Biochemist: What is the target, and where does the binder sit on it?

Structural biologist: It is a bacterial DUF2493 domain-containing protein. The site is a largely hydrophobic patch formed by a helix, the loop after it and neighbouring strands. Every structure and effect on binding we discuss is computed, not measured.

Biochemist: The target sequence is: MRTIIAGSRNFNDYELLCAVIESCPWEITTIVSGKARGADSLGEKYAKDNDIPVDEFPANWNLHGKGAGPIRNQQMAENAEALIVLWDGISTGTKDMISRARKSNLKIMIYIYTTGKLVFN

The starting design, a 64-residue minibinder, is: SKVEEFKERIEEAIKDMPPEDKEYLREQFKPYIKLMEKGKLNLSKEGMKDVIEQVLEEFRKKKQ

Structure prediction before any mutation:
């Protein structure tokens, strides 16, 4: 499945990200990245370390300003089949990504790393 | 161990289901078990109950 790896910009635990991705109940054929710091960047590192193709969807801040994040998240939701999230439970950009993935009926795996809680869909 | 306790609770919850449904449901619990084995997920007894109820509810929706 084409899988978005997303989450909080301050997420920096690569070992945890690997553990979460490896526990995923579906096969990942392509990693979809929003090019943000934190979880997005570590997802790209995972893809490189495991020879998984990456499709990049950078936000265009020059064109869209404040709306660039949500537009990029919508583009990812329309071009993916699943989402894996490393979330602090607070980040609104991550909440927006989850909301769009739900509306697009993606398979969703959420790890809230501040509480150690795992949520599907 | 907590992992063994969770597995026991899962088996009790699905014990009366057809074998093919048991197999399907065991697959849905594997991500939780894998993360627990890696020390990255710690479920209380209430947490185990909540996870089992969530997985079973999703399964019932699929059978509708």
């Amino acid at each position: 499945m084409r899988t978005i790896i997303a989450g909080s910009r301050n997420f920096n635990d690569y070992e945890l990200l690997c553990a979460v991705i490896e526990s995923c109940p579906w096969e990942i054929t392509t990693i979809v990245s929003g090019k943000a710091r934190g979880a997005d960047s570590l997802g790209e590192k995972y893809a490189k370390d495991n020879d998984i193709p990456v499709d990049e969807f950078p936000a265009n801040w020059n064109l869209h300003g404040k709306g660039a994040g949500p537009i990029r998240n919508q583009q990812m939701a329309e071009n993916a089949e699943a989402l894996i999230v490393l979330w602090d439970g607070i980040s609104t950009g991550t909440k927006d990504m989850i909301s769009r993935a739900r509306k697009s009926n993606l398979k969703i795996m959420i790890y809230i790393y501040t509480t150690g809680k795992l949520v599907f869909n | 161990s907590k992992v063994e306790e969770f597995k026991e609770r899962i088996e009790e919850a699905i014990k009366d289901m057809p074998p093919e449904d048991k197999e399907y449901l065991r697959e849905q619990f594997k991500p939780y078990i894998k993360l627990m084995e890696k020390g990255k997920l710690n479920l209380s007894k209430e947490g185990m109950k909540d996870v089992i109820e969530q997985v079973l509810e999703e399964f019932r929706k699929k059978k509708q």

The first variant is L35K. What does that replacement do?

Structural biologist: Leu35, on the binder's second helix, nestles among the target's Ala19, Val20, Ser23, Tyr111 and Leu118. With lysine, predicted affinity falls below that of the start, and the binder has no reliable placement. Burying a charge among mostly nonpolar groups is probably costly.

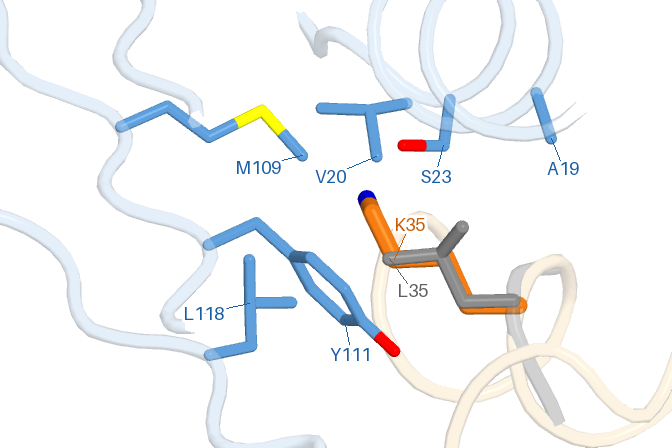
L35K overlaid on the earlier pose, with the old side chain gray, the new one orange and target residues, including Val20, Tyr111 and Leu118, blue. Dashes in these pictures mark polar contacts in a single prediction; only those that persist from model to model count as bonds in the text.

Biochemist: What about K40Y/L41Y?

Structural biologist: Both lie in a binder loop. Lys40 touches the target's Leu16 and Ala19 and makes a backbone hydrogen bond to Tyr111, while Leu41 meets the target's Gly116. The variant scores about level with the start, which remains the running best. Tyr40 keeps the lysine's contacts and Tyr41 shifts to the target's Leu118, so the loop seems to have room for rings.

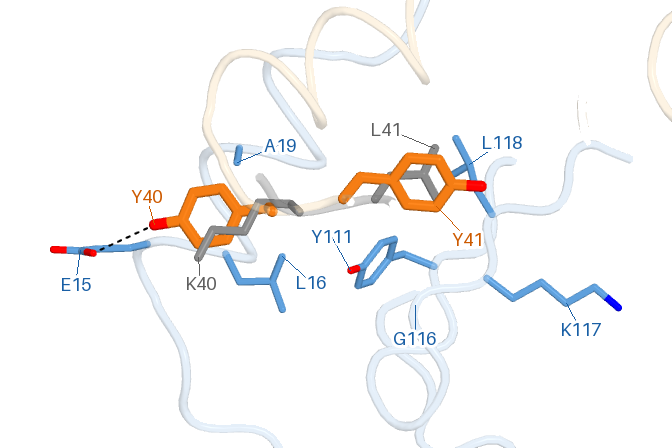
K40Y/L41Y with target residues Leu16, Ala19, Tyr111, Gly116 and Leu118.

Biochemist: And K38I/L41Y?

Structural biologist: The binder's Lys38, in the second helix, rests against the target's Ala19 and forms a salt bridge with Glu22; Leu41 touches the target's Gly116. Predicted affinity falls, and the pose becomes uncertain. Losing the salt bridge is a plausible cause, though the pair doesn't isolate it.

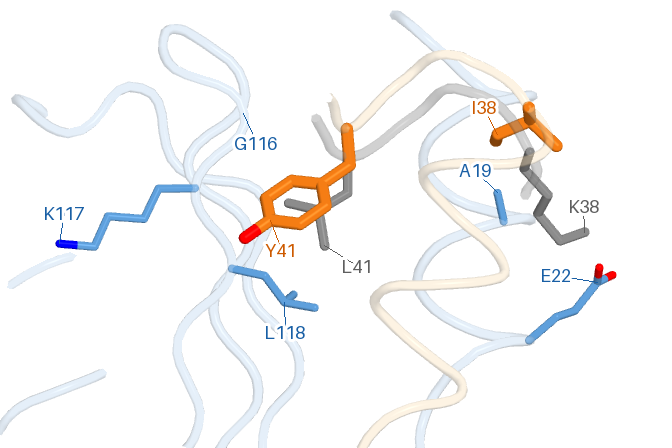
K38I/L41Y beside the target's Ala19, Glu22, Gly116 and Leu118.

Biochemist: How does P31Y/L35R fare?

Structural biologist: Pro31, a helical turn before Leu35 and its hydrophobic contacts, lies against the target's Pro25 and Phe120. This variant is less likely to bind, by the model, and finds no clear docking position. Tyrosine may be too bulky, arginine too polar, or both.

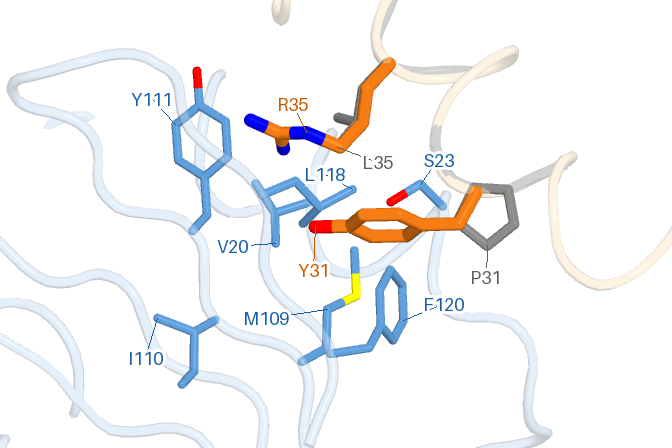
P31Y/L35R overlaid on the earlier pose, near the target's Val20, Tyr111 and Phe120.

Biochemist: And P31I alone?

Structural biologist: It replaces the same compact ring beside the target's Pro25 and Phe120. The variant scores below the start, with no dependable pose. Hydrophobicity alone evidently isn't enough here; isoleucine may fit the space poorly or alter the helix's local shape.

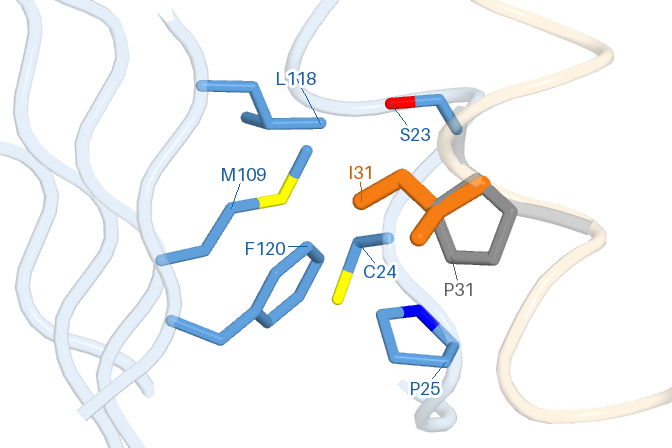
P31I overlaid on the earlier pose, beside the target's Ser23, Pro25 and Phe120.

Biochemist: What happens with L35Q/L41S?

Structural biologist: Leu35 spans the target's helix and strands, and Leu41 reaches its Gly116. Predicted affinity drops, and the model cannot settle on an interface. Both new side chains are polar, so lost hydrophobic packing is a reasonable guess.

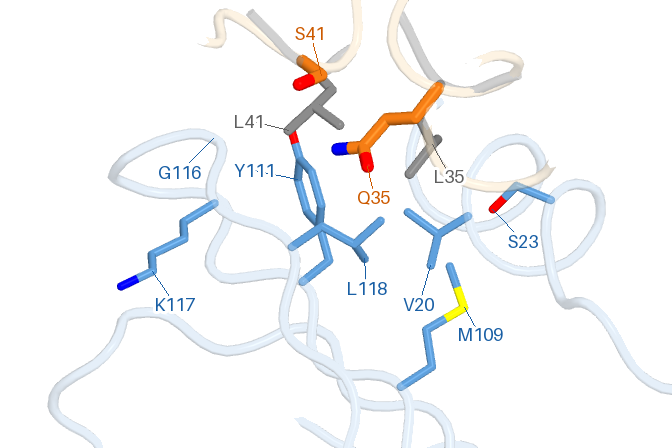
L35Q/L41S overlaid on the earlier pose, with the target's Val20, Tyr111 and Gly116.

Biochemist: And L35M/L41Y, at the same positions?

Structural biologist: Again the leucines' contacts around the target's Val20, Tyr111 and Gly116 are at stake. This scores below the start, and its placement is unreliable. Methionine is nonpolar, so leucine's branched shape may matter too, although Tyr41 could share the blame.

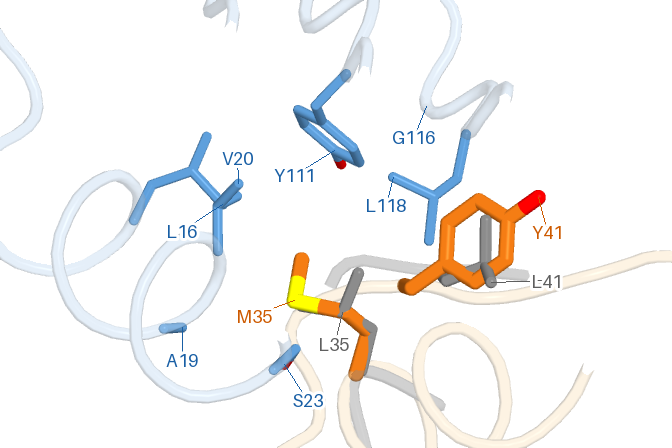
L35M/L41Y among the target's Val20, Tyr111, Gly116 and Leu118.

Biochemist: What does Y32R/L41A do?

Structural biologist: Tyr32, on the binder's second helix, leans on the target's Leu118 and Phe120, near Leu41's partner Gly116. By the model, binding is less likely, and no firm pose emerges. Arginine probably substitutes poorly for a ring on these nonpolar strand residues, and alanine offers less surface than leucine.

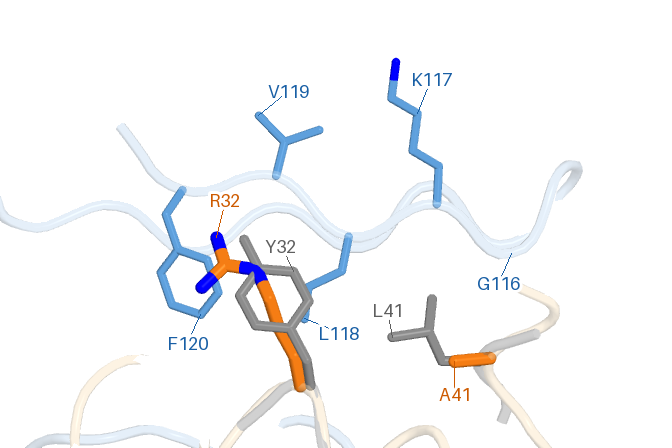
Y32R/L41A overlaid on the earlier pose, by the target's Gly116, Leu118 and Phe120.

Biochemist: How about K34H?

Structural biologist: The binder's Lys34, on that same helix, touches only the target's Ser23. Predicted affinity is essentially unchanged, so the replacement isn't kept. His34 touches both Ser23 and Glu22 on the target, but the added contact brings no evident benefit.

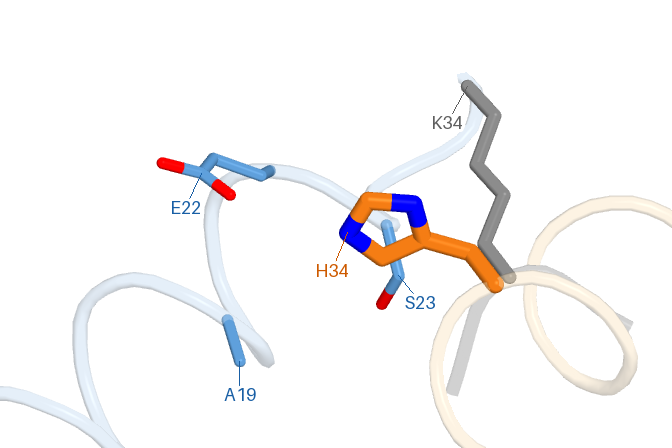
K34H next to the target's Ala19, Glu22 and Ser23.

Biochemist: And P31L/L35M?

Structural biologist: Pro31 meets the target's Pro25 and Phe120, and Leu35 the cluster around its Val20. The pair scores below the start, without a trustworthy pose. Both replacements preserve hydrophobicity, which again suggests that shape matters at one or both positions.

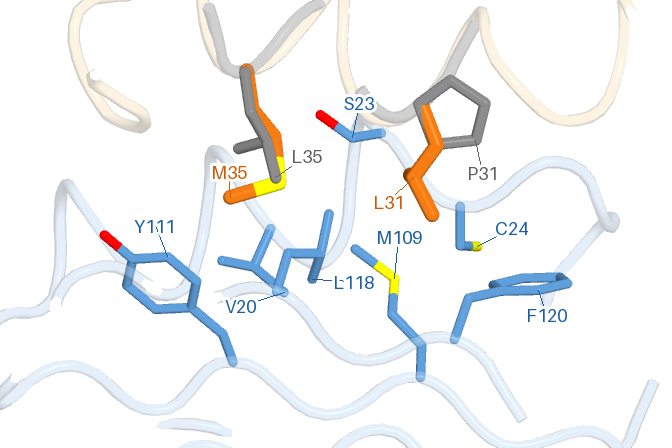
P31L/L35M with the target's Val20, Ser23, Tyr111 and Phe120.

Biochemist: What comes of Y32L/L41P?

Structural biologist: Tyr32 covers the target's Leu118 and Phe120, and Leu41 its Gly116. Predicted affinity falls, leaving the binder's position unresolved. Leucine may cover less of the strand than the ring does, and proline may distort the loop.

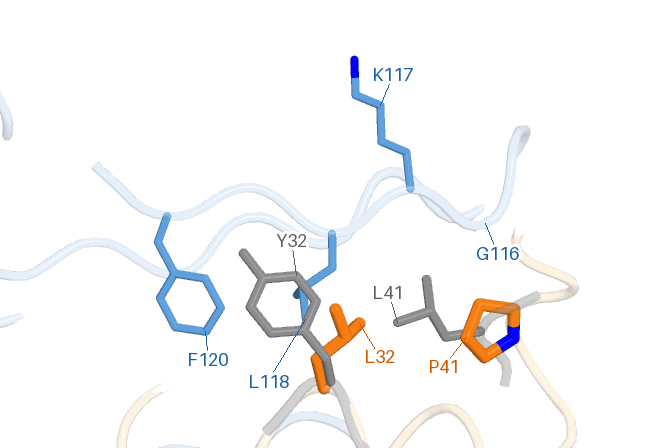
Y32L/L41P overlaid on the earlier pose, near the target's Gly116, Leu118 and Phe120.

Biochemist: And P31T/K40F?

Structural biologist: Pro31 contacts the target's Pro25 and Phe120, and Lys40 its Leu16, Ala19 and Tyr111. The variant scores about the same as the start, still the running best. Thr31 loses Pro25 but keeps Phe120, and it touches the target's Ser23 and hydrogen-bonds to its backbone. Phe40 retains the lysine's contacts and adds the target's Glu15. Position 31 may tolerate a small side chain, unless Phe40 is masking a loss.

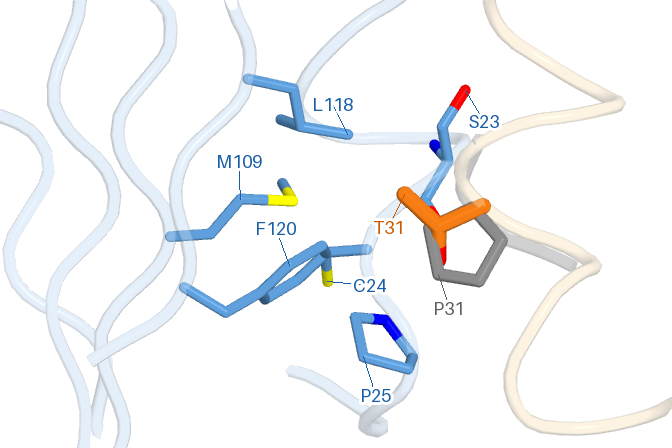
P31T beside the target's Ser23, Pro25 and Phe120.

Biochemist: What about P18S/K40Y?

Structural biologist: Pro18 sits in a binder loop with no consistent target contact, while Lys40 lies on the target's Leu16 and Ala19. Predicted affinity rises sharply, and this becomes the running best. Tyr40 keeps those contacts and the backbone hydrogen bond to the target's Tyr111, and now also packs against that residue. Ser18 makes no lasting contact.

The ring's extra packing may help, but K40Y brings no gain when paired with L41Y. Ser18 could act through the binder's own conformation, so neither replacement gets sole credit.

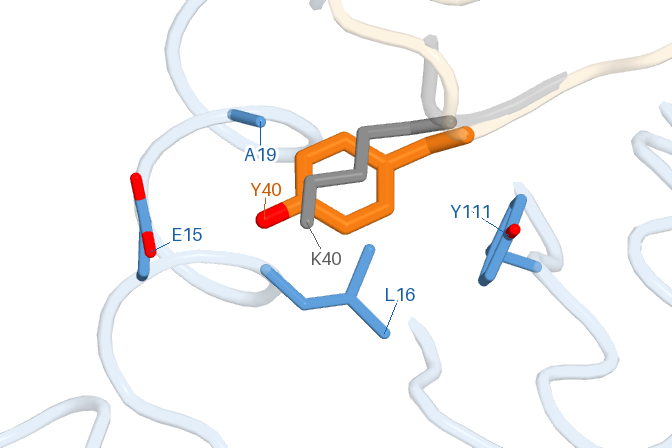
K40Y with the target's Glu15, Leu16, Ala19 and Tyr111.

Biochemist: What does L35K do on this background?

Structural biologist: Leu35 still sits among the target's Ala19, Val20, Ser23, Tyr111 and Leu118. The variant scores far below the running best and has no convincing pose. Lysine alone now hurts on two backgrounds, supporting the inference that this spot disfavors a buried charge.

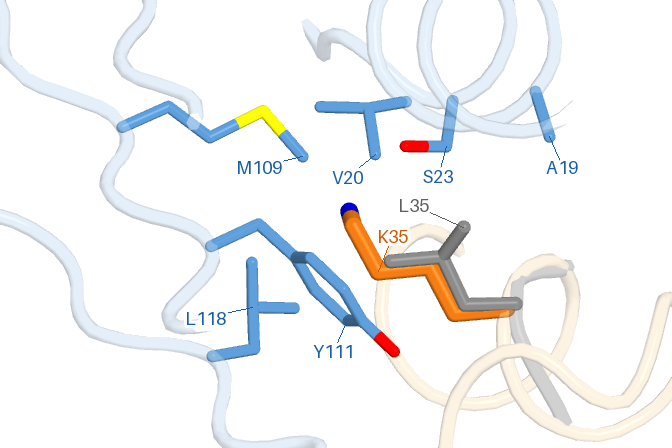
L35K overlaid on the earlier pose, amid the target's Ala19, Val20, Tyr111 and Leu118.

Biochemist: And E27L?

Structural biologist: Glu27, in the binder's second helix, has no regular partner on the target. With leucine the design is far more likely to bind, by the model, and becomes the running best. Leu27 rests against the target's Pro25. Nearby, the binder's Lys30 now touches the target's Ser23 and hydrogen-bonds to its Cys24 backbone, and Pro31 reaches the target's Met109. A nonpolar partner for the proline ring probably extends the interface and seats this stretch of helix more closely.

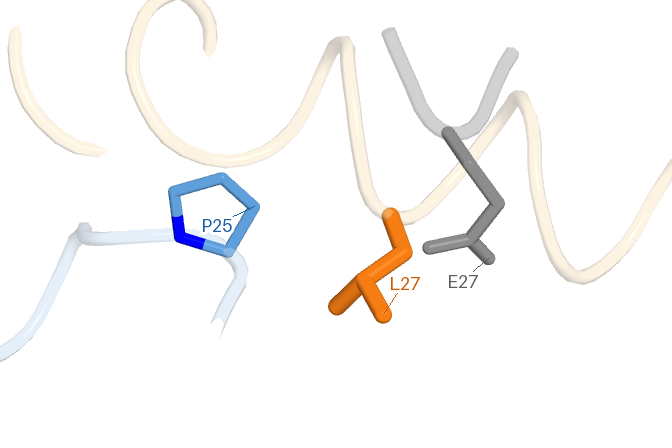
E27L and the target's Pro25.

Biochemist: How does G47E/E58D fare?

Structural biologist: Gly47 and Glu58 belong to the binder's third helix, and neither contacts the target consistently. Predicted affinity rises, so both replacements join the running best. Glu47 forms a salt bridge with the target's Lys117, while Asp58 gains no stable partner there. The charge pair is the likeliest explanation, though replacing glycine may also steady the helix, and neither edit is seen alone.

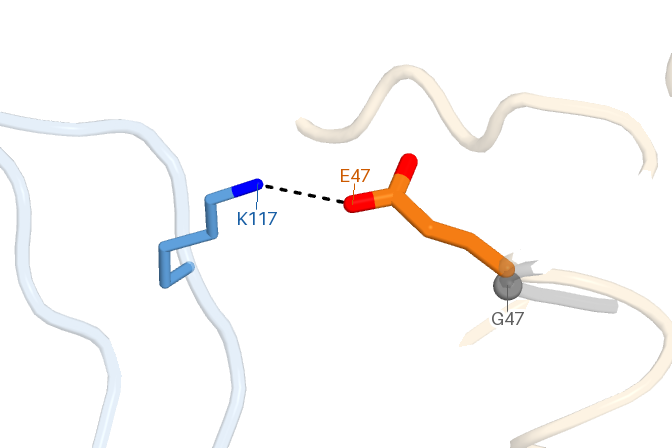
G47E and the target's Lys117.

Biochemist: What about Y32F/L41K?

Structural biologist: In the running best, Tyr32 touches the target's Leu118 and Phe120, and Leu41 now also lies against Leu118. Predicted affinity falls steeply. Phe32 keeps only Leu118, and Lys41 trades its packing for a hydrogen bond to the target's Gly116 backbone.

Elsewhere, the binder's Lys38 regains the target's Ala19, but Glu47 loses its salt bridge, Tyr40 its packing against the target's Tyr111, and Lys30 a hydrogen bond it has acquired to the target's Glu22 backbone. Such scattered losses suggest that the whole binder shifts, through either replacement or both.

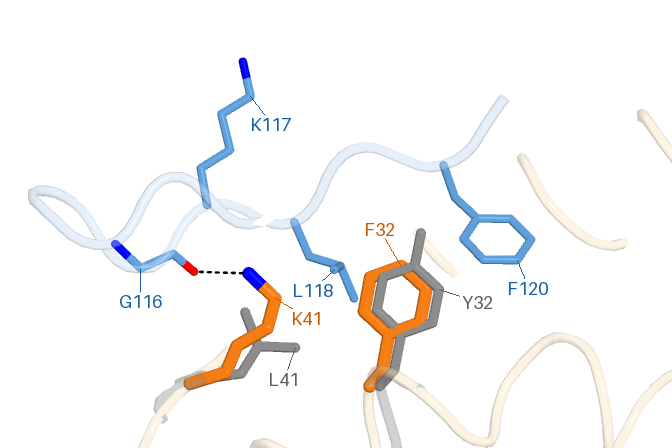
Y32F/L41K with the target's Gly116, Lys117, Leu118 and Phe120.

Biochemist: And L35Y/Y40F?

Structural biologist: Leu35 occupies the patch around the target's Val20 and Leu118, and Tyr40 covers its Leu16, Ala19 and Tyr111. The variant scores far below the running best, with no well-defined pose. Tyrosine may crowd position 35, though losing the hydroxyl at 40 could also contribute.

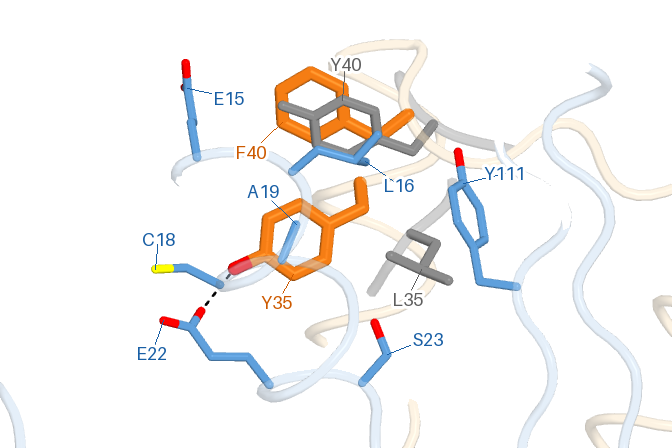
L35Y/Y40F near the target's Leu16, Ala19, Ser23 and Tyr111.

Biochemist: Which design comes out best overall?

Structural biologist: The one carrying P18S/E27L/K40Y/G47E/E58D, whose predicted affinity is far above the start's and whose interface is confidently modelled. Its sequence is: SKVEEFKERIEEAIKDMSPEDKEYLRLQFKPYIKLMEKGYLNLSKEEMKDVIEQVLEDFRKKKQ

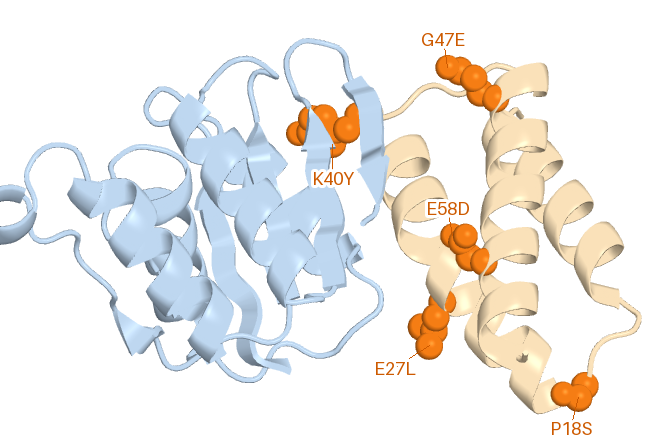
The whole final complex, with the target pale blue, the binder pale orange and side chains that differ from the start as orange spheres.

Biochemist: So what does this target want from a binder?

Structural biologist: The predictions favor a helix with a closely fitted hydrophobic face. Leu35 sits at its centre, between the target's helix and strands. Tyr32 covers the target's Leu118 and Phe120, compact Pro31 fits against its Ser23, Pro25, Met109 and Phe120, and Leu27 extends the face over Pro25, the one gain traced to a single replacement.

In the following loop, they favor Tyr40 against the target's Leu16, Ala19 and Tyr111, at least with Ser18 elsewhere in the binder, and a nonpolar Leu41 on the target's Leu118. Polar groups suit the edges, where Lys30 bonds to the target's backbone and Glu47 pairs with its Lys117. Position 34 accepts lysine or histidine, and Lys38's original salt bridge is absent from the final interface.

They argue against lysine at 35 and isoleucine at 31. Less directly, because the evidence comes from paired edits, they also disfavor other large residues at 31, the other replacements tried for Leu35, and giving up Tyr32 and Leu41 together.